# Fitting a nanobody to a VapC family toxin

This site on a type II toxin-antitoxin system VapC family toxin from Acidobacteriota mixes nonpolar side chains with charged groups and exposed backbone, spread over helices and loops. A binder has to cover greasy surface without stranding polar atoms away from water, unless it offers them new partners.

Target sequence: MAAIDTNVLVRLVTRDDAAQAEKADVFVTKHQPVLVTQLSVLELVWVLMSSYGMGKAKVIQVVRALLEMAELDLERPALLEAALETWEGAKADFADCFILETVKAASETPLGAFDATLAKLEGCKRL

Starting nanobody (VHH) sequence: QVQLVESGGGLVQPGRSLRLSCAASGYISSIYVAAWYRQAPGKQRELVASIFADIFTNYADSVKGRFTISRDNGKNTVYLQMNSLKPEDTAVYYCNVGFRKYWGQGTQVTVSS

Folding the sequences together gives this model.
């Protein structure tokens, strides 16, 4: 089973470098389904927002498209879907929402938080 | 098994428009990644346009501003709207989906006076 890193995932999604996008397409076709780790998804979200200036709604659409693609095997897809749903309604950033949903899935709430926006979410305790 | 059928090609005068369609049949959940390529006689096949999930598109420099790639999720169909056609656009046009896994048979576009 093969995997792709964040930079390959960025080229595959944005298509902004045609030669690298083609190489990514060939690799995915040959090895599908290819693993995409949770860390690569977190990093992709950061890159799209900070380097590509994308708003939250569009980034959510990208990640949901990736979840539906049979060619990709995203790690812990139910957890990722929960984090996206929580992030959609929250002012906290995606990484914080992902941490919170990870803690909920482990039944280890409350999540202690200093940050006010994270602490307002259900399952958190403000410190 | 997925089959792709291109349509909408033909003979047109310079400056006119054509709309190519690429319909996917068989079991396919959605078309998220798709592209159009073209090949003129005696030349290498070249990328014309590509799309990811209606969010990201890319175009060859020679067609920017004239061609638009789009898709219809409900119909599993990819489109190429070709405006202001030039004789240099004469080629067989091929669509692909599934990260280049599935290719159509091609449709001829001829731009001639």
């Amino acid at each position: 089973m093969a995997a792709i890193d964040t930079n390959v995932l960025v080229r595959l999604v944005t298509r902004d470098d045609a030669a690298q996008a083609e190489k990514a397409d060939v690799f995915v076709t040959k090895h599908q389904p290819v693993l995409v780790t949770q860390l690569s998804v977190l990093e992709l979200v950061w890159v799209l927002m900070s380097s590509y200036g994308m708003g939250k709604a569009k980034v959510i659409q990208v990640v949901r498209a990736l979840l539906e693609m049979a060619e990709l095997d995203l790690e812990r897809p139910a957890l990722l879907e929960a984090a996206l749903e929580t992030w959609e309604g929250a002012k906290a950033d995606f990484a914080d929402c992902f941490i919170l949903e990870t803690v909920k899935a482990a039944s280890e709430t409350p999540l202690g938080a200093f940050d006010a926006t994270l602490a307002k979410l259900e399952g958190c305790k403000r410190l | 098994q997925v089959q792709l059928v291109e349509s909408g090609g033909g003979l047109v005068q310079p400056g006119r428009s054509l709309r190519l369609s690429c319909a996917a049949s068989g079991y396919i959940s959605s078309i998220y990644v798709a592209a159009w390529y073209r090949q003129a006689p005696g030349k290498q096949r070249e990328l014309v346009a590509s799309i990811f999930a209606d969010i990201f598109t890319n175009y060859a420099d020679s067609v920017k501003g004239r061609f638009t790639i789009s898709r219809d999720n409900g119909k599993n169909t990819v489109y190429l709207q070709m405006n202001s056609l030039k004789p240099e656009d004469t080629a067989v046009y091929y669509c692909n989906v599934g990260f280049r896994k599935y290719w159509g048979q091609g449709t001829q576009v001829t731009v001639s006076s």

All structures here are computer-generated, and all binding effects are predicted from them rather than measured. Numbering runs sequentially along each chain, not by an antibody scheme. Each candidate adds mutations to the template, meaning the best design so far.

## Candidate 1

Problem: What happens when F56E puts a carboxylate in the binder's CDR2 loop?

Solution: The mutation is predicted to destabilize the complex severely. Binder Phe56 rests against target Val13, Thr14, Leu48 and Met54, whereas the Glu56 variant has no reliable pose. A charge is probably costly to bury in this largely nonpolar patch. The starting design remains the template.

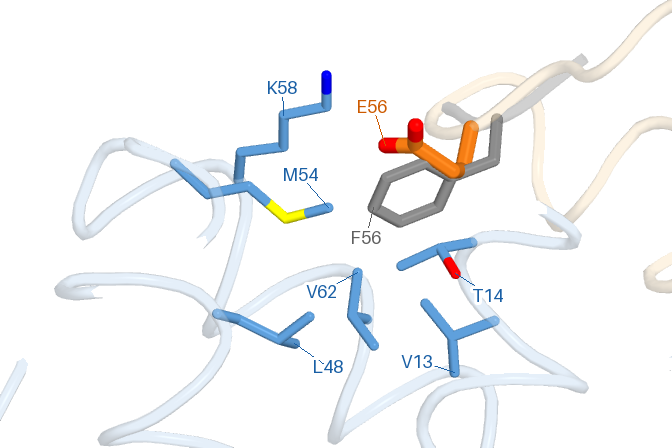
F56E, with the old side chain in gray, the new in orange, and target residues including Val13, Leu48 and Met54 in blue. Throughout, dashed lines are the polar contacts of just the one model drawn; the discussion ignores those that don't recur across predictions.

## Candidate 2

Problem: How does the binder fare with N58L in CDR2 and G98A in CDR3?

Solution: It is predicted to bind better. Binder Asn58 hydrogen-bonds to the backbone of target Arg15, while Leu58 lies against target Thr14 and Tyr52. Binder position 98 only grazes the target either way. The pose shifts: binder Val33, Ala35 and Tyr37 now engage target Arg15, binder Phe52 leaves it, and binder Tyr32 loses target Glu68. The new arrangement may explain the gain, but neither mutation can be credited alone. Both enter the template.

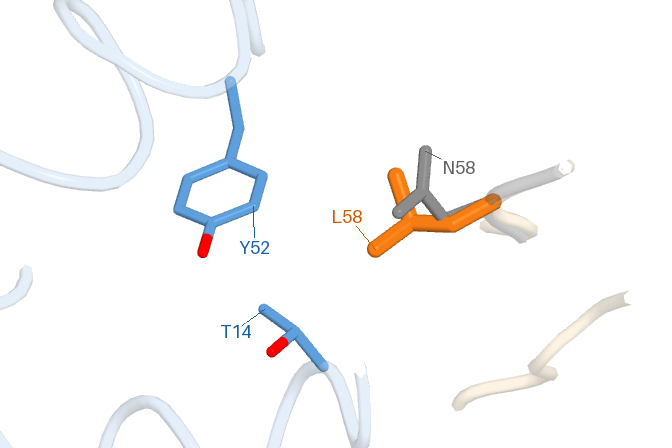
N58L beside target Thr14 and Tyr52, with the old binder laid onto the new pose.

## Candidate 3

Problem: What follows from pairing I55L in CDR2 with F99N in CDR3?

Solution: A far weaker binder is expected. In the template, binder Ile55 meets target Lys58, Gln61 and Val62, and binder Phe99 nestles among target Leu12, Val28, Met69 and Glu71. The variant cannot be placed with confidence. Trading a large ring for a small amide is a plausible cause, though the leucine may contribute. Neither mutation is kept.

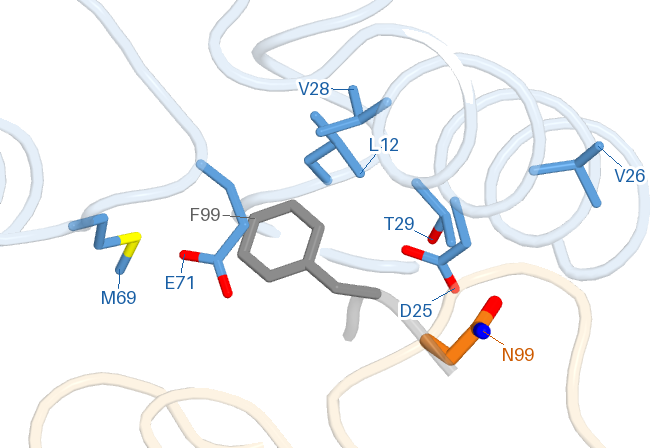
F99N laid onto the earlier pose, near target Leu12, Val28, Met69 and Glu71.

## Candidate 4

Problem: V33I adds one carbon to a CDR1 side chain. What is the effect?

Solution: The mutation is expected to help. Binder Val33 contacts only target Arg15, but Ile33 also reaches target Val13 and Met69. Isoleucine keeps valine's branch next to the backbone and seems just long enough to find more nonpolar surface. Ile33 joins the template.

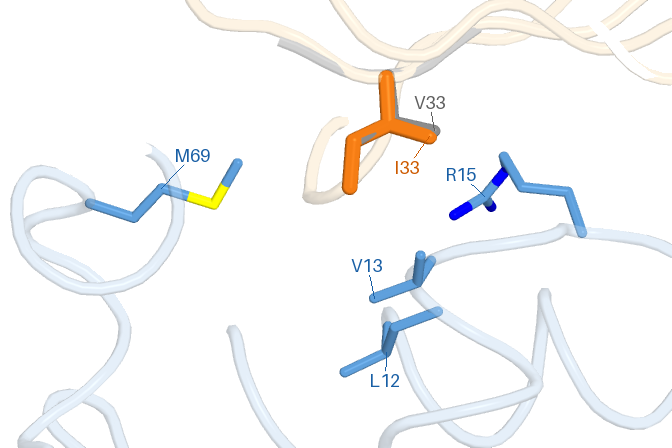
V33I with target Leu12, Val13, Arg15 and Met69.

## Candidate 5

Problem: What do Y32K in CDR1 and A53L in CDR2 do together?

Solution: They are predicted to stabilize the complex. Neither old residue has a lasting contact in the template. Binder Lys32 now leans on target Met69, presumably through its hydrocarbon stem, and binder Leu53 brushes target Ala65 and Met69, although binder Ile33 loses target Val13. Fuller coverage of the methionine may be the benefit, with each mutation's share unknown. Both are carried forward.

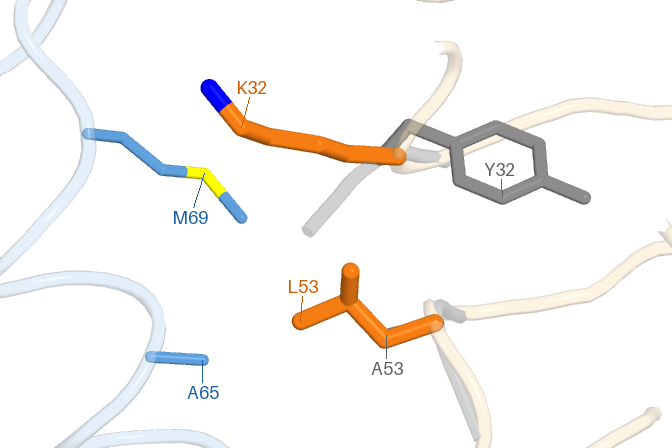
Y32K and A53L with target Ala65 and Met69.

## Candidate 6

Problem: How does K32W in CDR1 combine with F56M in CDR2?

Solution: This candidate is predicted to bind far worse. Binder Trp32 adds target Ala65 and Glu68 to the existing contact with Met69. However, binder Met56 keeps target Val13 and Met54 while losing Val62, and binder Phe52 and Phe99 lose target Met69 and Leu72, respectively. The flexible methionine may fill space poorly, or the tryptophan may disturb its neighbours. The template stands.

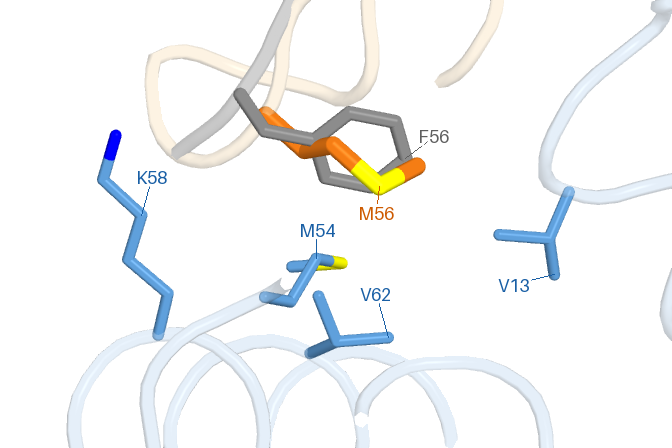
F56M with target Val13, Met54, Lys58 and Val62.

## Candidate 7

Problem: F52Q in CDR2 and F99L in CDR3 each replace an aromatic ring. What results?

Solution: The pair is expected to hurt badly. Binder Gln52 hydrogen-bonds to the backbone of target Val13 but gives up target Val62, Ala65, Leu66 and Met69. Binder Leu99 loses target Leu12, Met69 and Leu72, and the pose moves. The new polar contact apparently cannot repay so much lost nonpolar packing. Both mutations are dropped.

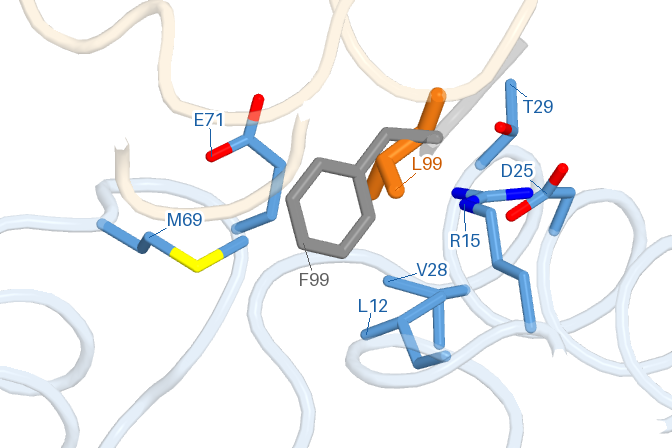
F99L with target residues including Leu12, Val28, Met69 and Glu71.

## Candidate 8

Problem: What is the effect of L58F in CDR2 alongside R100K in CDR3?

Solution: The result is expected to be a weaker binder. Binder Phe58 exchanges target Thr14 and Tyr52 for Arg15 and Ala18. Where binder Arg100 only skims the surface, Lys100 forms a salt bridge with target Glu22. The binder resettles, pairing its Lys32 with target Glu68 but pulling its Ala35 and Tyr37 off target Arg15. Those losses may outweigh the salt bridges. The template is unchanged.

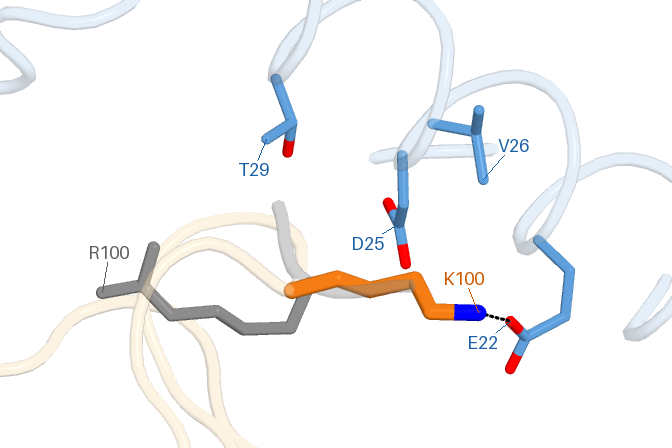
R100K with target Glu22, Asp25, Val26 and Thr29.

## Candidate 9

Problem: S30N exchanges a hydroxyl for an amide in CDR1. How does binding respond?

Solution: The candidate is predicted to bind about as well as the template. Neither Ser30 nor Asn30 of the binder touches the target consistently, which probably explains the indifference. Ser30 stays.

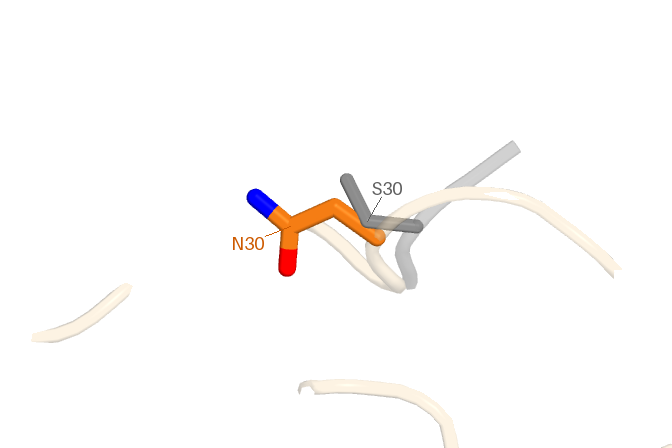
S30N, with no target residue close enough to draw.

## Candidate 10

Problem: What comes of I33Y in CDR1 together with S50R in CDR2?

Solution: These mutations are predicted to destabilize the complex greatly. In the template, binder Ile33 sits against target Arg15 and Met69, and binder Ser50 hydrogen-bonds to the backbone of target Thr14. No trustworthy pose emerges for the variant. Both replacements are bulkier, and the arginine may be repelled by target Arg15, but these causes are conjecture. Neither mutation is retained.

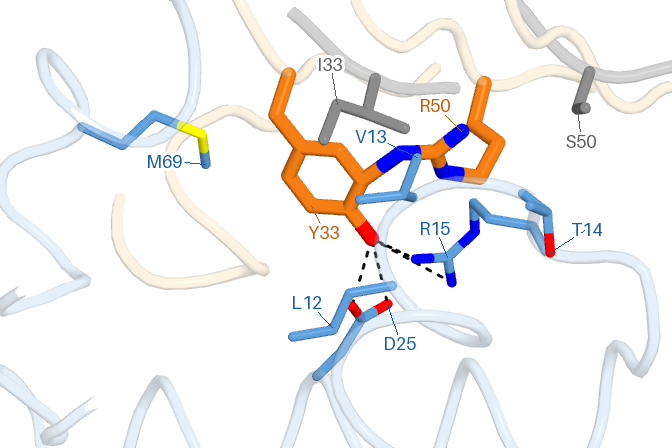
I33Y and S50R with target residues including Thr14, Arg15 and Met69.

## Candidate 11

Problem: I55N makes a CDR2 side chain polar. What does that do?

Solution: It is expected to hurt greatly. Binder Ile55 spans target Lys58, Gln61 and Val62, while Asn55 holds only Gln61, adding a hydrogen bond to it. Neighbouring binder Phe56 also loses target Val62. This helix seems to reward nonpolar coverage over a hydrogen bond that water could equally supply. The template keeps Ile55.

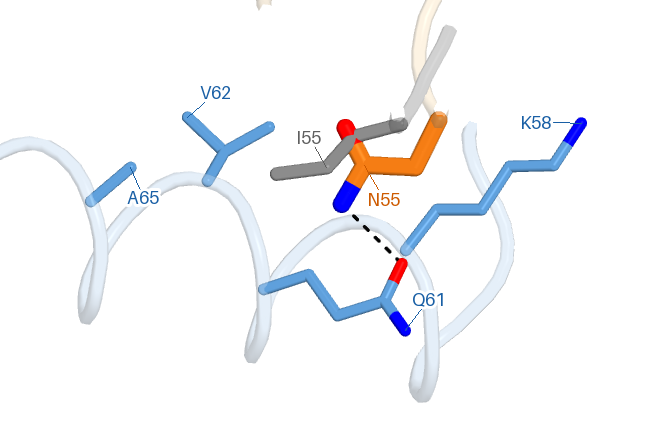
I55N with target Lys58, Gln61, Val62 and Ala65.

## Candidate 12

Problem: How do N96H and R100N, both in CDR3, affect the design?

Solution: It is predicted to bind much worse. Binder Asn96 hydrogen-bonds to target Arg15, and binder Arg100 lightly touches target Asp25 and Thr29. Neither replacement keeps a regular contact, and in the shifted pose binder Ile33, Ala35 and Tyr37 also lose interactions with target Arg15. Disruption around that arginine is a likely cause, though the mutations are not tested separately. Both are discarded.

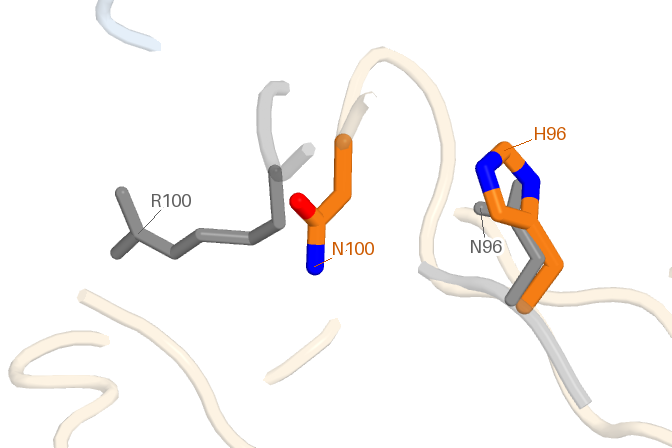
R100N and N96H, with the old binder laid onto the new pose and no target residue close enough to draw.

## Candidate 13

Problem: What happens when I33W places an indole ring in CDR1?

Solution: A much weaker binder is expected. Binder Trp33 keeps target Arg15 but meets Asp25 in place of Met69. The pose changes, separating binder Ala35 and Tyr37 from target Arg15 as binder Lys32 pairs with target Glu68. The ring is probably too large for the original arrangement. Ile33 remains.

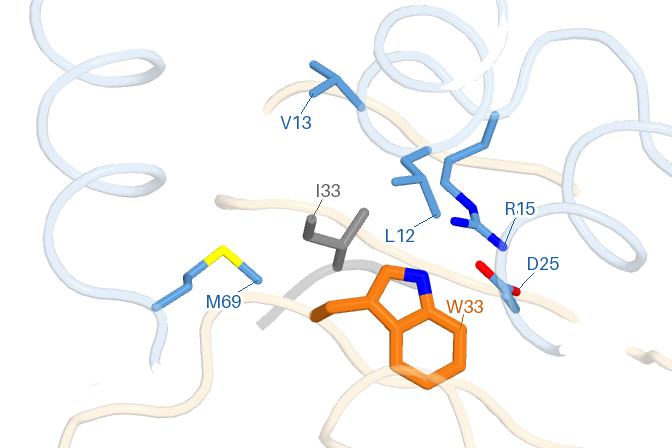
I33W with target residues including Arg15, Asp25 and Met69.

## Candidate 14

Problem: What is the outcome of I33N in CDR1 plus F99E in CDR3?

Solution: Together they are predicted to destabilize the complex sharply. Binder Asn33 gains a hydrogen bond to the backbone of target Leu12 but loses target Met69. Binder Glu99 forfeits the ring's packing and brings a negative charge near target Glu71. Repulsion and lost nonpolar contact probably both contribute. The template stays as it is.

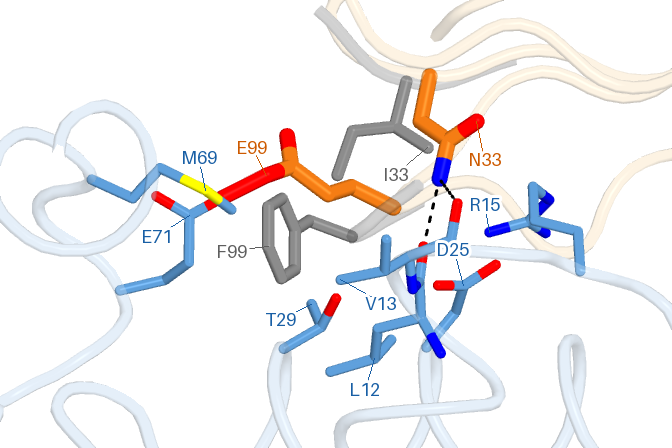
F99E and I33N with target residues including Leu12, Arg15, Met69 and Glu71.

## Candidate 15

Problem: I33V and L53A restore starting residues in CDR1 and CDR2. How does this compare with the template?

Solution: The candidate is predicted to bind worse. Binder Val33 retains target Arg15 but not Met69, and binder Ala53 lacks the leucine's faint contact with target Ala65 and Met69. This agrees with Candidate 4, while leaving the separate value of binder Leu53 unresolved. Neither reversal is adopted.

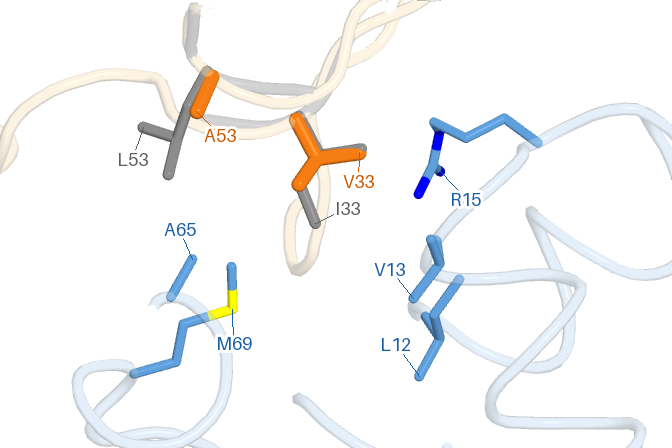
I33V and L53A with target residues including Arg15, Ala65 and Met69.

## Candidate 16

Problem: What follows from S50V and F52Y, both in CDR2?

Solution: The mutations are expected to hurt severely. Binder Val50 touches target Arg15 but lacks serine's hydrogen bond to the backbone of target Thr14. The binder's new Tyr52 bonds to the backbone of target Val13, yet leaves target Val62, Ala65, Leu66 and Met69. As with glutamine, a polar tip may draw this side chain off its nonpolar patch, although either mutation could be responsible. Neither is kept.

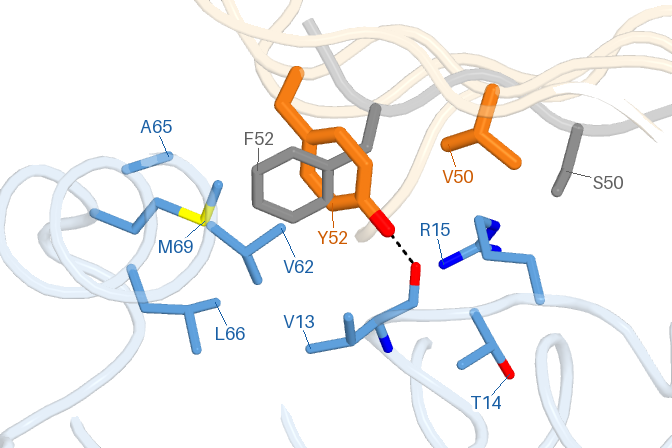
F52Y and S50V with target residues including Val13, Thr14, Val62 and Leu66.

## Candidate 17

Problem: I33L swaps a CDR1 side chain for its isomer. What is the effect?

Solution: The variant is expected to be a weaker binder. Binder Leu33 holds target Arg15 but loses Met69. The pose again shifts, joining binder Lys32 to target Glu68 and taking binder Ala35 and Tyr37 away from target Arg15. Since size is unchanged, the position of the branch appears to matter. The template keeps Ile33.

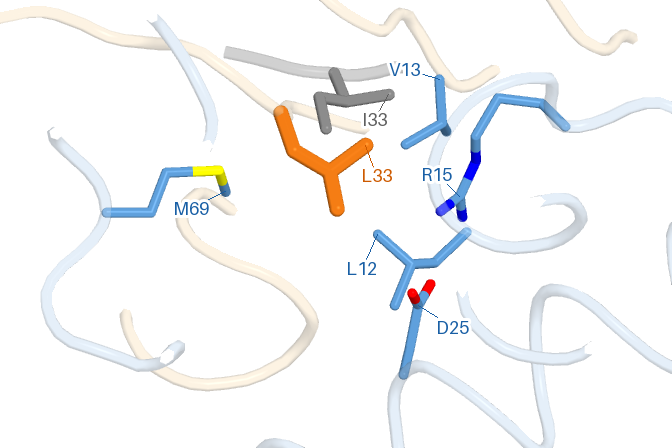
I33L with target residues including Val13, Arg15 and Met69.

## What this target wants from a binder

The best design is Candidate 5, carrying Y32K, V33I, A53L, N58L and G98A. It is predicted to bind far better than the start, and its interface is modelled with confidence.

Final sequence: QVQLVESGGGLVQPGRSLRLSCAASGYISSIKIAAWYRQAPGKQRELVASIFLDIFTLYADSVKGRFTISRDNGKNTVYLQMNSLKPEDTAVYYCNVAFRKYWGQGTQVTVSS

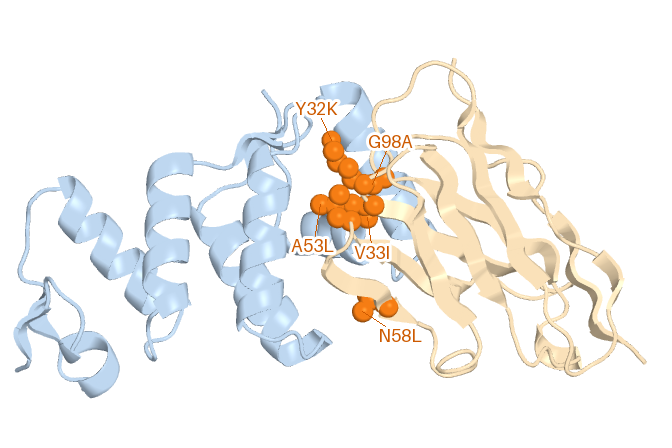
The final complex, with the target pale blue, the binder pale orange and side chains that differ from the start as orange spheres.

The predictions favor a nonpolar core. Binder Phe52 and Phe99 both meet target Met69 and its greasy neighbours, while binder Ile55 and Phe56 cover the surface around target Val62. At binder position 33 they favor isoleucine, the only residue tried there that is seen to reach both target Arg15 and Met69. Binder Lys32, Leu53, Leu58 and Ala98 accompany predicted gains, but only as members of pairs.

Around target Thr14 and Arg15, the favored arrangement uses neutral hydrogen-bonding groups, namely binder Tyr37, Ser50 and Asn96, with the binder's small Ala35 alongside.

The predictions argue against polar or charged replacements in the core, and against bulky rings at binder position 33. They also warn against trading packing for a hydrogen bond or salt bridge: every candidate that gains the bridge from binder Lys32 to target Glu68 does so in a shifted pose and is predicted to bind worse.